Interviewer: The site on this target is a greasy patch fenced in by charge. How does a small helical protein cover the oily middle without stranding the charged groups at the rim? The target is dTDP-4-dehydrorhamnose 3,5-epimerase, a bacterial enzyme of rhamnose sugar synthesis.

Target sequence: MNIIHTEIYDILIIEPIIFKDDRGFFMEIFRADMMAKFGIKYQFVQDNHSGSKRNILRGLHYQIKRPQGKLVRVVAGEIFDVAVDLRKSSKTFGKWIAAILSAENKKMLWIPPGFAHGFFVISEWAEVIYKATDYYAPEYDRSIIWNDPDISIKWPIPEGSEPILSEKDKSGKRLKEAEVFD

Starting binder, 64 residues: MTKEERKKLAKEYYEAYEKYKKLYYEARKKNGLLFQDNPETQKYFIEMILAKMKAYELEEEERR

The predicted pose of the binder on its target:
């Protein structure tokens, strides 16, 4: 597998090596030894699976305590996947990275602890699986508003459309008011 | 629009997608690291994705 630093150094794009033949394909999607070479030595303790329709936007989510690293992949469809740096002392605090993740391109995104995560569904349907480095802790669950003007994520929302969000995600906090990491 | 017109338009959007994809990668190499600090890179990336979404929508209508 190929592991690539993004413009925010700690966020990694992971490209599996795909072996194809007339029956289909095979690829290794996770190797603890390869992740460890990039400083990723967490135990992945929880896997989550979601399905979402076009124009659904989920995020921006993080846990202020027991922060989660996430290894994100798409098994059906295609998403615009986003990570936002919430580490106040970071040179890239409040900056964001996006990647196109799809069943077709098979790319994965590593989002370390200290980042918020969200995605926007591009295809008619998308199924997202991610591995998390800590358990879901609802008392520590936090949201940053998806359209925060200081972060200014350029979501690829078609003209005349509105994203579809849960009530919780519509009520995310502004970056200026949110609890963030040191 | 007709079924044939819809197929032709979807093909045009896939062609636009490939065009903007190329421009995006060229702009990224030229302009450096932070996507949100580079309007040219942002423009091409967004246009690339929007073109692909339009193509998907047209193909979905055809399959119905």
């Amino acid at each position: 597998m190929n592991i690539i630093h993004t413009e925010i150094y700690d966020i990694l794009i992971i490209e599996p090596i795909i072996f194809k033949d007339d029956r289909g394909f095979f690829m290794e999607i996770f190797r603890a030894d390869m992740m460890a070479k990039f400083g990723i030595k967490y135990q992945f303790v929880q896997d989550n699976h979601s399905g979402s329709k076009r124009n659904i936007l989920r995020g921006l989510h993080y846990q202020i305590k027991r922060p989660q690293g996430k290894l994100v992949r798409v098994v059906a469809g295609e998403i615009f996947d986003v990570a936002v740096d919430l580490r106040k002392s970071s040179k890239t605090f409040g900056k964001w990275i996006a990647a196109i993740l799809s069943a077709e391109n098979k790319k994965m995104l590593w989002i370390p602890p200290g980042f918020a995560h969200g995605f926007f569904v591009i295809s008619e349907w998308a199924e997202v699986i991610y591995k998390a480095t800590d358990y879901y802790a609802p008392e520590y669950d936090r949201s940053i508003i998806w359209n925060d003007p200081d972060i200014s994520i350029k979501w690829p929302i078609p003209e005349g459309s509105e994203p579809i969000l849960s009530e919780k995600d519509k009520s995310g906090k502004r970056l200026k008011e949110a609890e963030v990491f040191d | 629009m007709t079924k044939e017109e819809r197929k032709k338009l979807a093909k045009e959007y896939y062609e636009a997608y490939e065009k903007y994809k190329k421009l995006y990668y060229e702009a990224r190499k030229k302009n450096g690291l932070l996507f949100q600090d580079n309007p040219e890179t942002q423009k091409y990336f967004i246009e690339m994705i929007l073109a692909k979404m339009k193509a998907y929508e047209l193909e979905e209508e055809e399959r119905r």

Designer: The target's strands supply F80, I100 and F120, and its loops add I122, P156 and P158. Around them sit the target's E7, E78 and E124, all acidic, and R54, K95 and K154, all basic. The binder answers mainly with helix 2. Its F45, I46, I49, L50 and M53 cover the greasy part, K52 pairs with E78, and E60 pairs with R54. The loop before that helix lays F35 and Q36 against W96, and D37 pairs with K95. In helix 1, R28 pairs with E7.

Interviewer: How firmly is any of this known?

Designer: Structures and outcomes here are all computed; nobody has measured binding.

Interviewer: Start with the loop before helix 2, where the binder's Q36 lies against K95 and W96. The variant is Q36K.

Designer: It is predicted to bind worse, so Q36 stays. The neutral glutamine rests on both target residues, whereas the lysine's placement is too uncertain to read. A likely reason is charge: a second positive group beside K95 should be unwelcome.

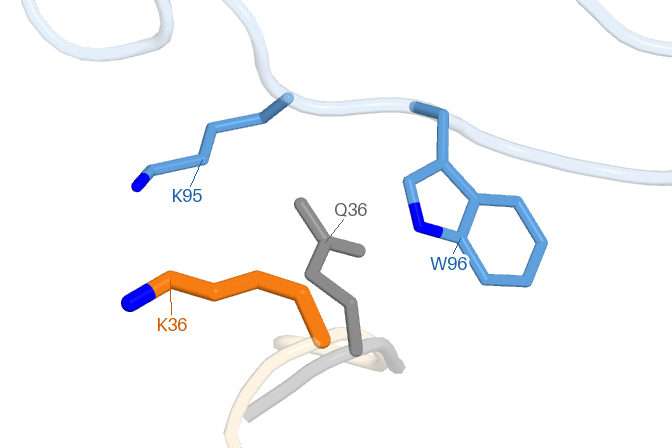
Binder substitution Q36K, with the old side chain in gray, the new one in orange and the target's K95 and W96 in blue. Throughout, dashed lines are the polar contacts of just the one model drawn; the discussion ignores those that don't recur across predictions.

Interviewer: The next variant makes four substitutions: L33Y in the loop, and K52G, E57W and E60A along helix 2. Before the change, L33 touches E7, K52 pairs with E78, E57 lies at the edge of R54, and E60 pairs with R54.

Designer: Together they bring a large predicted loss, and none is kept. The model no longer settles on a clear complex, so there are no new contacts to describe. K52G and E60A both delete charged partners of the target, which probably contributes, but the four can't be separated.

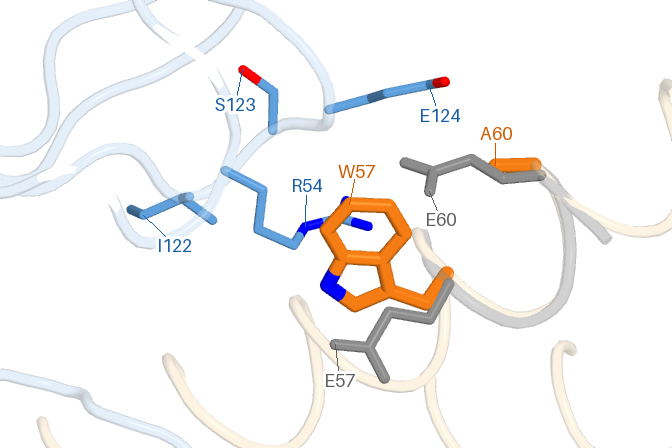
Binder substitutions E57W and E60A, laid onto the earlier design's pose, near the target's R54, I122, S123 and E124.

Interviewer: Another set of four, all on helix 2: F45R, I49K, K52L and E57I. F45 sits on F80 and I100, and I49 on I100, I122 and P156.

Designer: This variant is predicted to bind far worse, and the running best is still the starting design. Again no dependable interface emerges. F45R and I49K would push positive charge into the oily middle, while K52L gives up the pairing with E78. That mismatch of polarity is a plausible cause, though the blame can't be divided.

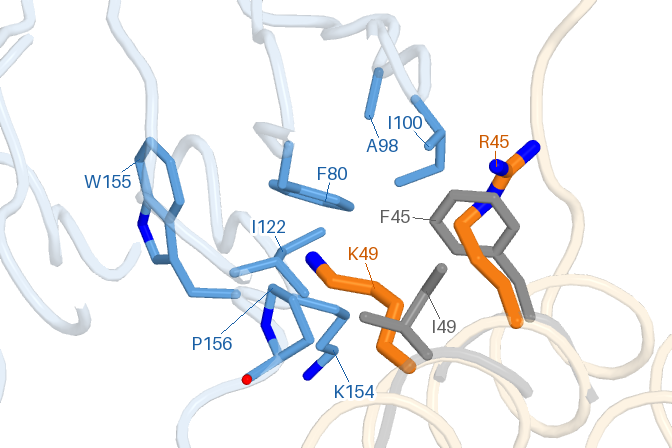
Binder substitutions I49K and F45R, laid onto the earlier design's pose, near the target's F80, A98, I100, I122, K154, W155 and P156.

Interviewer: What about Q36I, D37Y, M53Q and Y56R together? M53 covers F120, I122 and P158, and Y56 hydrogen-bonds to E78 while resting on I122 and S123.

Designer: Far worse, by prediction, and all four are dropped. The new side chains have no trustworthy positions. M53Q puts a polar group where the target offers mostly greasy surface, which may be part of the trouble. Q36I and D37Y alter the loop at the same time, so no single substitution can be held responsible.

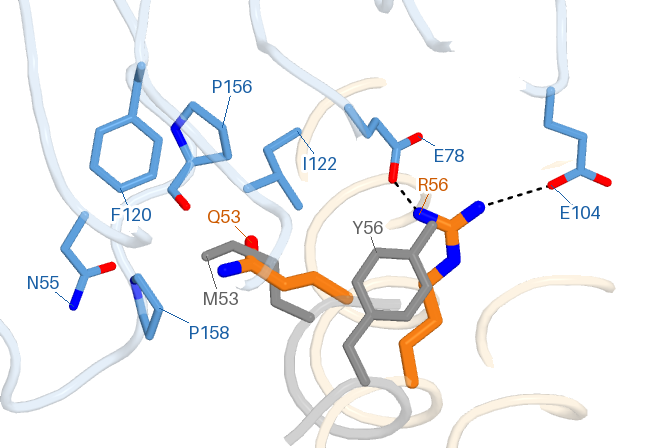
Binder substitutions M53Q and Y56R near the target's N55, E78, E104, F120, I122, P156 and P158.

Interviewer: Now a single substitution in that loop, D37Q. The aspartate forms a salt bridge with K95, and glutamine has no charge to offer.

Designer: Even so, it is predicted to bind better, and Q37 joins the running best. Q37 hardly reaches K95, and Q36 lets go of K95 too, though it keeps W96. Elsewhere, I46 picks up contact with F80. Losing a salt bridge would not suggest a gain, and the contacts don't really explain this one.

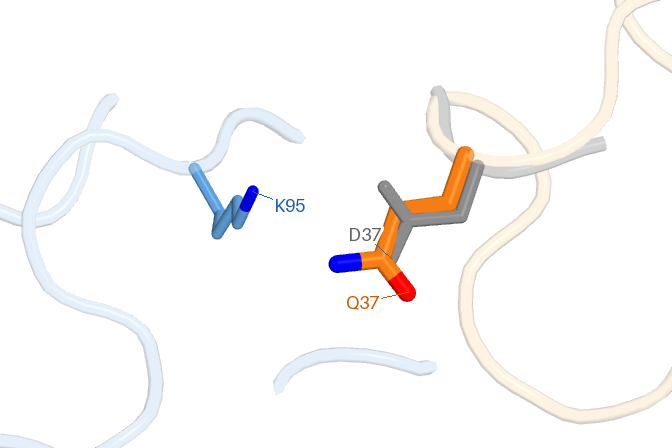
Binder substitution D37Q beside the target's K95.

Interviewer: With Q37 in place, the next variant combines F35L, Q37R, F45S and Y56F. F45 now touches F80, A98 and I100, and Y56 still hydrogen-bonds to E78.

Designer: A large predicted loss, so the running best is unchanged. The pose is too uncertain to interpret. F45S swaps a big aromatic for a small polar group over a greasy surface, and Y56F removes the hydroxyl that tyrosine brings near E78. Either could hurt, but F35L and Q37R came along as well.

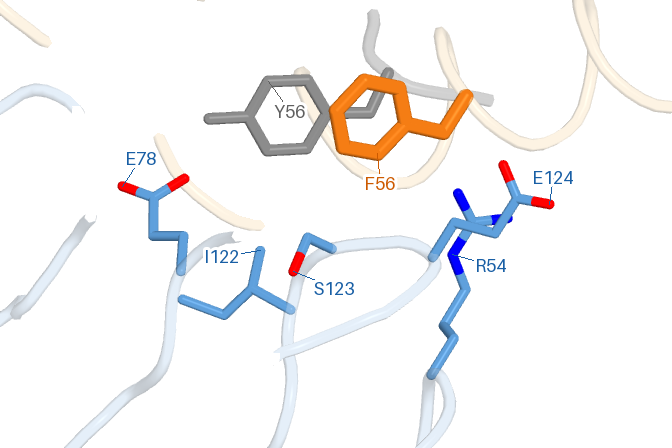
Binder substitution Y56F near the target's R54, E78, I122, S123 and E124.

Interviewer: I46V is a much gentler edit: one greasy residue for a slightly smaller one. I46 lies in helix 2 against F80, K154 and P156.

Designer: On its own it is predicted to bind worse, and I46 is retained. V46 still meets K154 and P156 but no longer reaches F80, and Q36 loses W96. The shorter side chain probably fills this spot less completely.

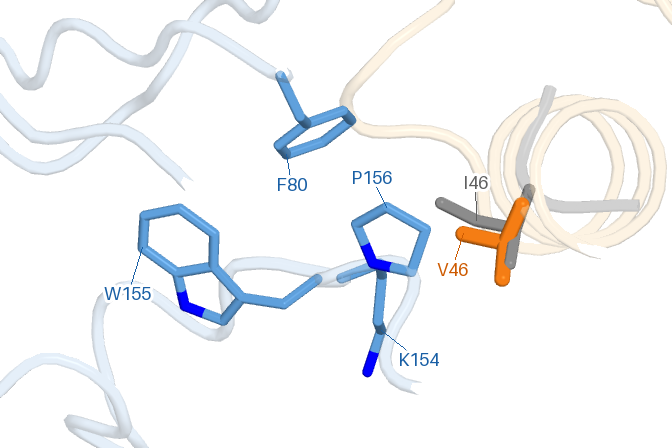
Binder substitution I46V near the target's F80, K154, W155 and P156.

Interviewer: The following variant carries Q37S, F45W, I46E and E60Y. So the loop, the greasy middle and the R54 end of helix 2 all change at once.

Designer: Its predicted binding is far worse, and nothing carries over. No reliable contacts can be read for the new residues. I46E would set a negative charge against F80 and P156, a poor match even with K154 nearby. That is only one candidate, since E60Y also removes the partner of R54.

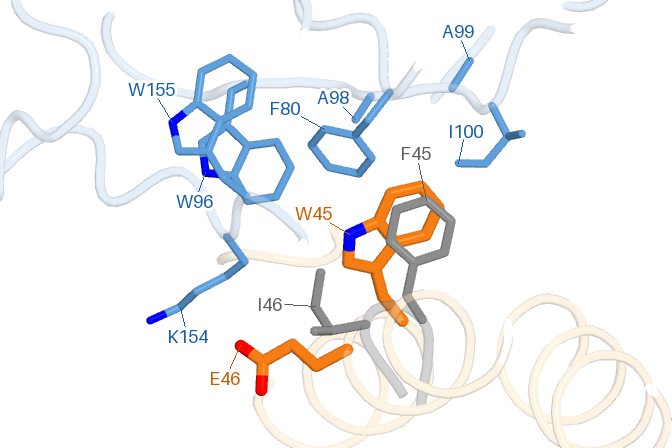
Binder substitutions F45W and I46E near the target's F80, W96, A98, A99, I100, K154 and W155.

Interviewer: Then Y17S, Q36S, Q37E and E57M. Y17 is in helix 1 with no steady contact to the target, and the others are at the loop and the far part of helix 2.

Designer: This combination brings a large predicted gain, and all four substitutions enter the running best. S36 touches both K95 and W96, where Q36 had kept only W96. E37 makes a salt bridge with K95, and M57 lies against R54, as M53 now does too. Opposite charges at E37 and K95 offer a sensible partial reason, but the gain belongs to the set.

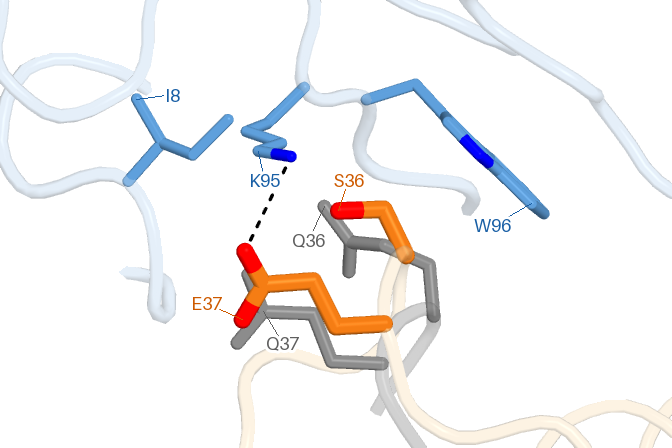
Binder substitutions Q36S and Q37E near the target's I8, K95 and W96.

Interviewer: Next is Q42H, at the start of helix 2, where Q42 rests on W96 and K154.

Designer: It is predicted to bind far worse, so Q42 remains. Surprisingly, H42 touches the same two target residues. The one listed loss is elsewhere: the backbone of F35 no longer hydrogen-bonds to E7. That seems too little to account for so large a drop, and the cause stays open.

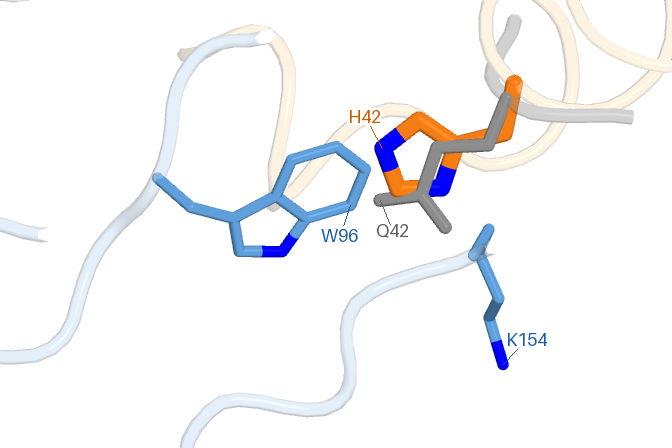
Binder substitution Q42H near the target's W96 and K154.

Interviewer: Four greasy residues now change to other greasy ones: F35L, F45L, I46V and I49V. I46V has already been seen alone.

Designer: As a set, they are predicted to bind better, and all four are carried forward. L35 gives up its backbone hydrogen bond to E7 but lies over W96, I97 and A98. L45 keeps F80 and I100. V46 holds K154 and P156 without F80, and V49 keeps I122 and P156 while leaving F80 and I100. The broader reach of L35 may help offset what the valines give up, but no single-residue variant tests that. I46V still has a loss against it when made alone.

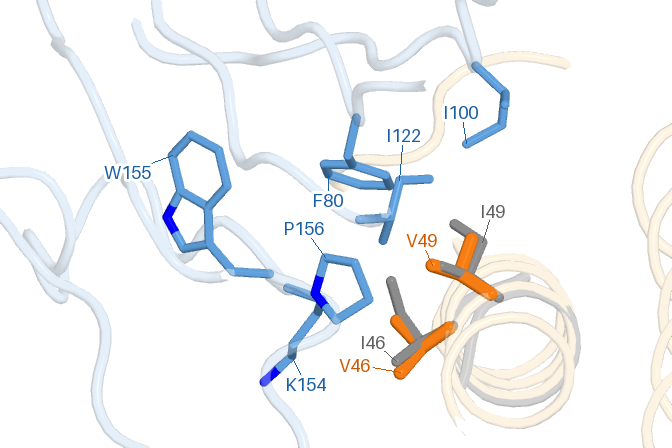
Binder substitutions I49V and I46V near the target's F80, I100, I122, K154, W155 and P156.

Interviewer: K43D reverses a charge on helix 2. K43 makes no steady contact, and the target's K154 is nearby.

Designer: No real change is predicted, and K43 stays. D43 does form a salt bridge with K154, as opposite charges allow. Perhaps an exposed pairing like this repays little more than it costs to pull both groups from water.

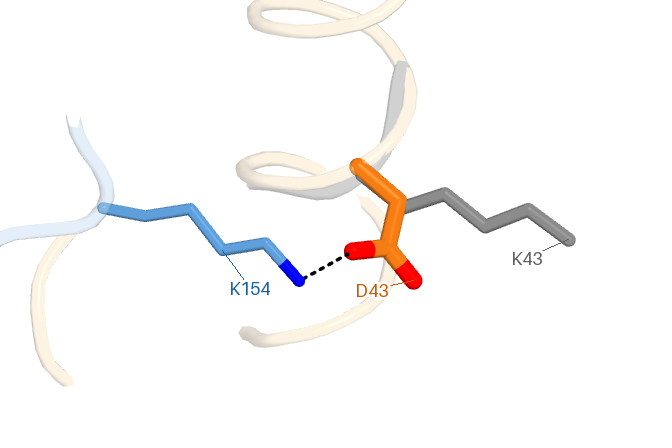
Binder substitution K43D beside the target's K154.

Interviewer: M57E restores the residue that stood there at the outset, while the rest of the running best is kept. M57 lies on R54.

Designer: The prediction is a near tie, so M57 is kept. E57 only grazes R54. Methionine's extra contact evidently adds little by itself, which suggests that E57M was not the main source of the earlier large gain.

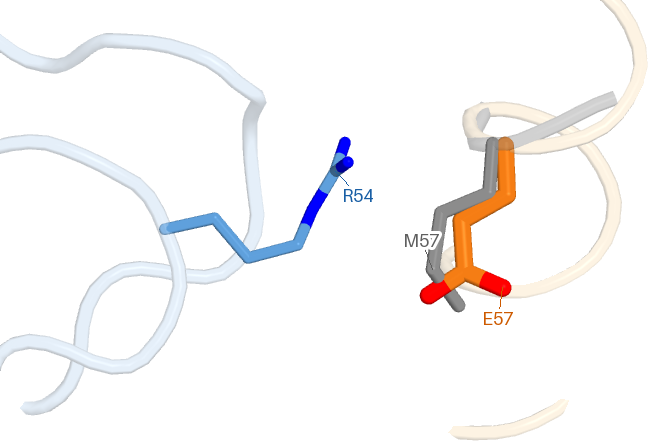
Binder substitution M57E beside the target's R54.

Interviewer: And T41A? T41 is near the start of helix 2 and touches nothing on the target.

Designer: A predicted gain, and A41 becomes part of the running best. No direct contact appears before or after, so the interface doesn't explain it. Alanine generally suits a helix better than threonine does, so a steadier helix is one possible reason.

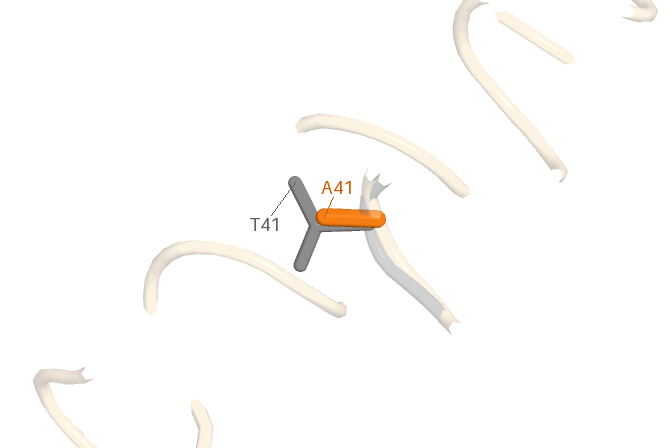
Binder substitution T41A, with no target residue close enough to be drawn.

Interviewer: R28M moves to helix 1, where R28 forms a salt bridge with E7.

Designer: It comes out about level in the predictions, and R28 is retained. M28 still rests against E7 but can't pair with its charge. That contact may make up for the lost salt bridge, so the arginine looks useful rather than essential.

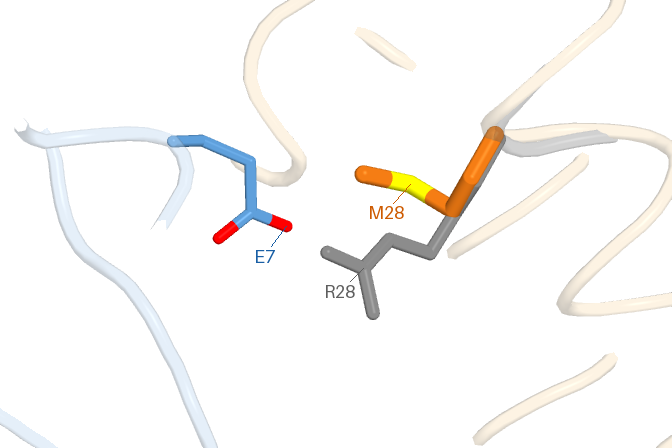
Binder substitution R28M beside the target's E7.

Interviewer: One more combination on helix 2: Q42M, L50W, M53R and Y56N. L50 sits on P156 and P158, M53 on R54, F120, I122 and P158, and Y56 on E78 and I122.

Designer: The predicted loss is large, and none of the four is adopted. Here the contacts can be read. R53 gains hydrogen bonds to N55 and to the backbone of V121 and I122, but its positive charge lies close to R54. N56 loses both E78 and I122 and touches E124 instead, W50 barely meets P158, and the loop's E37 lets go of K95. The new hydrogen bonds apparently don't repay those losses, though the shares can't be assigned.

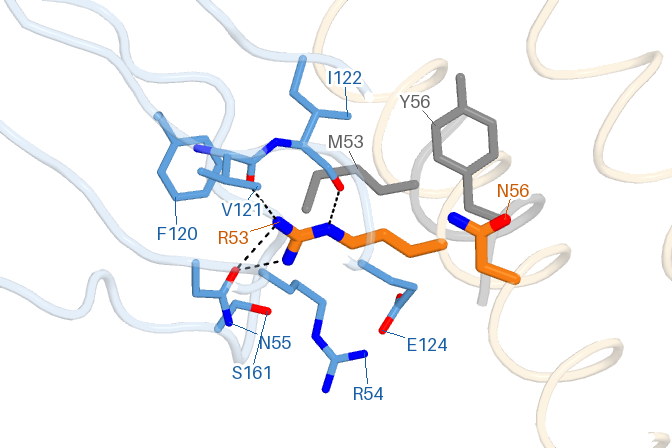
Binder substitutions M53R and Y56N near the target's R54, N55, F120, V121, I122, E124 and S161.

Interviewer: Which design stands at the end?

Designer: The one that took in T41A. It carries Y17S, F35L, Q36S, Q37E, T41A, F45L, I46V, I49V and E57M, and is predicted to bind far better than the starting design.

Final binder: MTKEERKKLAKEYYEASEKYKKLYYEARKKNGLLLSENPEAQKYLVEMVLAKMKAYMLEEEERR

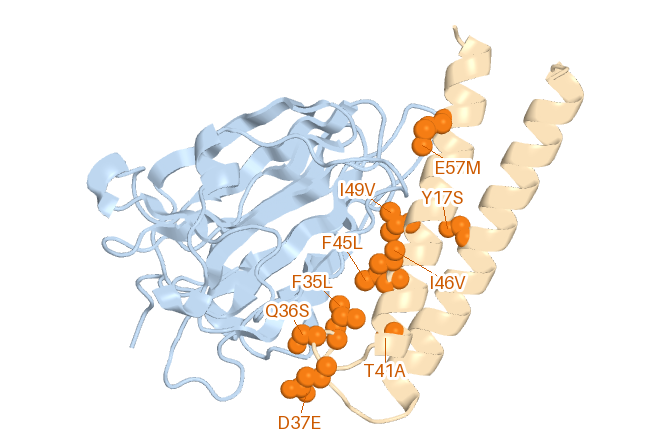
The whole final complex, with the target in pale blue, the binder in pale orange and the side chains that differ from the start as orange spheres.

Interviewer: So what does this target want from a binder?

Designer: The predictions favor a greasy stripe along helix 2. Positions 45, 46, 49, 50 and 53 face F80, I122, P156, P158 and F120, and medium-sized greasy side chains serve there: leucine, valine or isoleucine, and methionine at 53. Charged or strongly polar replacements appear only in variants with large predicted losses, always in company, so avoiding them is sound but not proven residue by residue. Valine at 46 is the delicate case, worse alone yet accepted within a winning set.

Around the stripe, the predictions favor matching charges. K52 and Y56 serve E78, E60 serves R54, and R63 and R64 pair with E124. Every variant that changed position 52, 56 or 60 fell far behind, though never through that change alone. R28 can pair with E7, but methionine does about as well.

In the loop, a leucine at 35 covers W96 and its neighbors, a small serine at 36 sits well by K95, and a glutamate at 37 pairs with K95. A lysine at 36 is best avoided. Acid at 37 is no simple rule, since glutamine beat aspartate there before glutamate arrived with other changes. Keep Q42, because histidine costs a great deal for reasons the contacts don't show. Finally, a new salt bridge is not automatically a gain, as K43D shows, and a residue that touches nothing can still matter, as T41A does.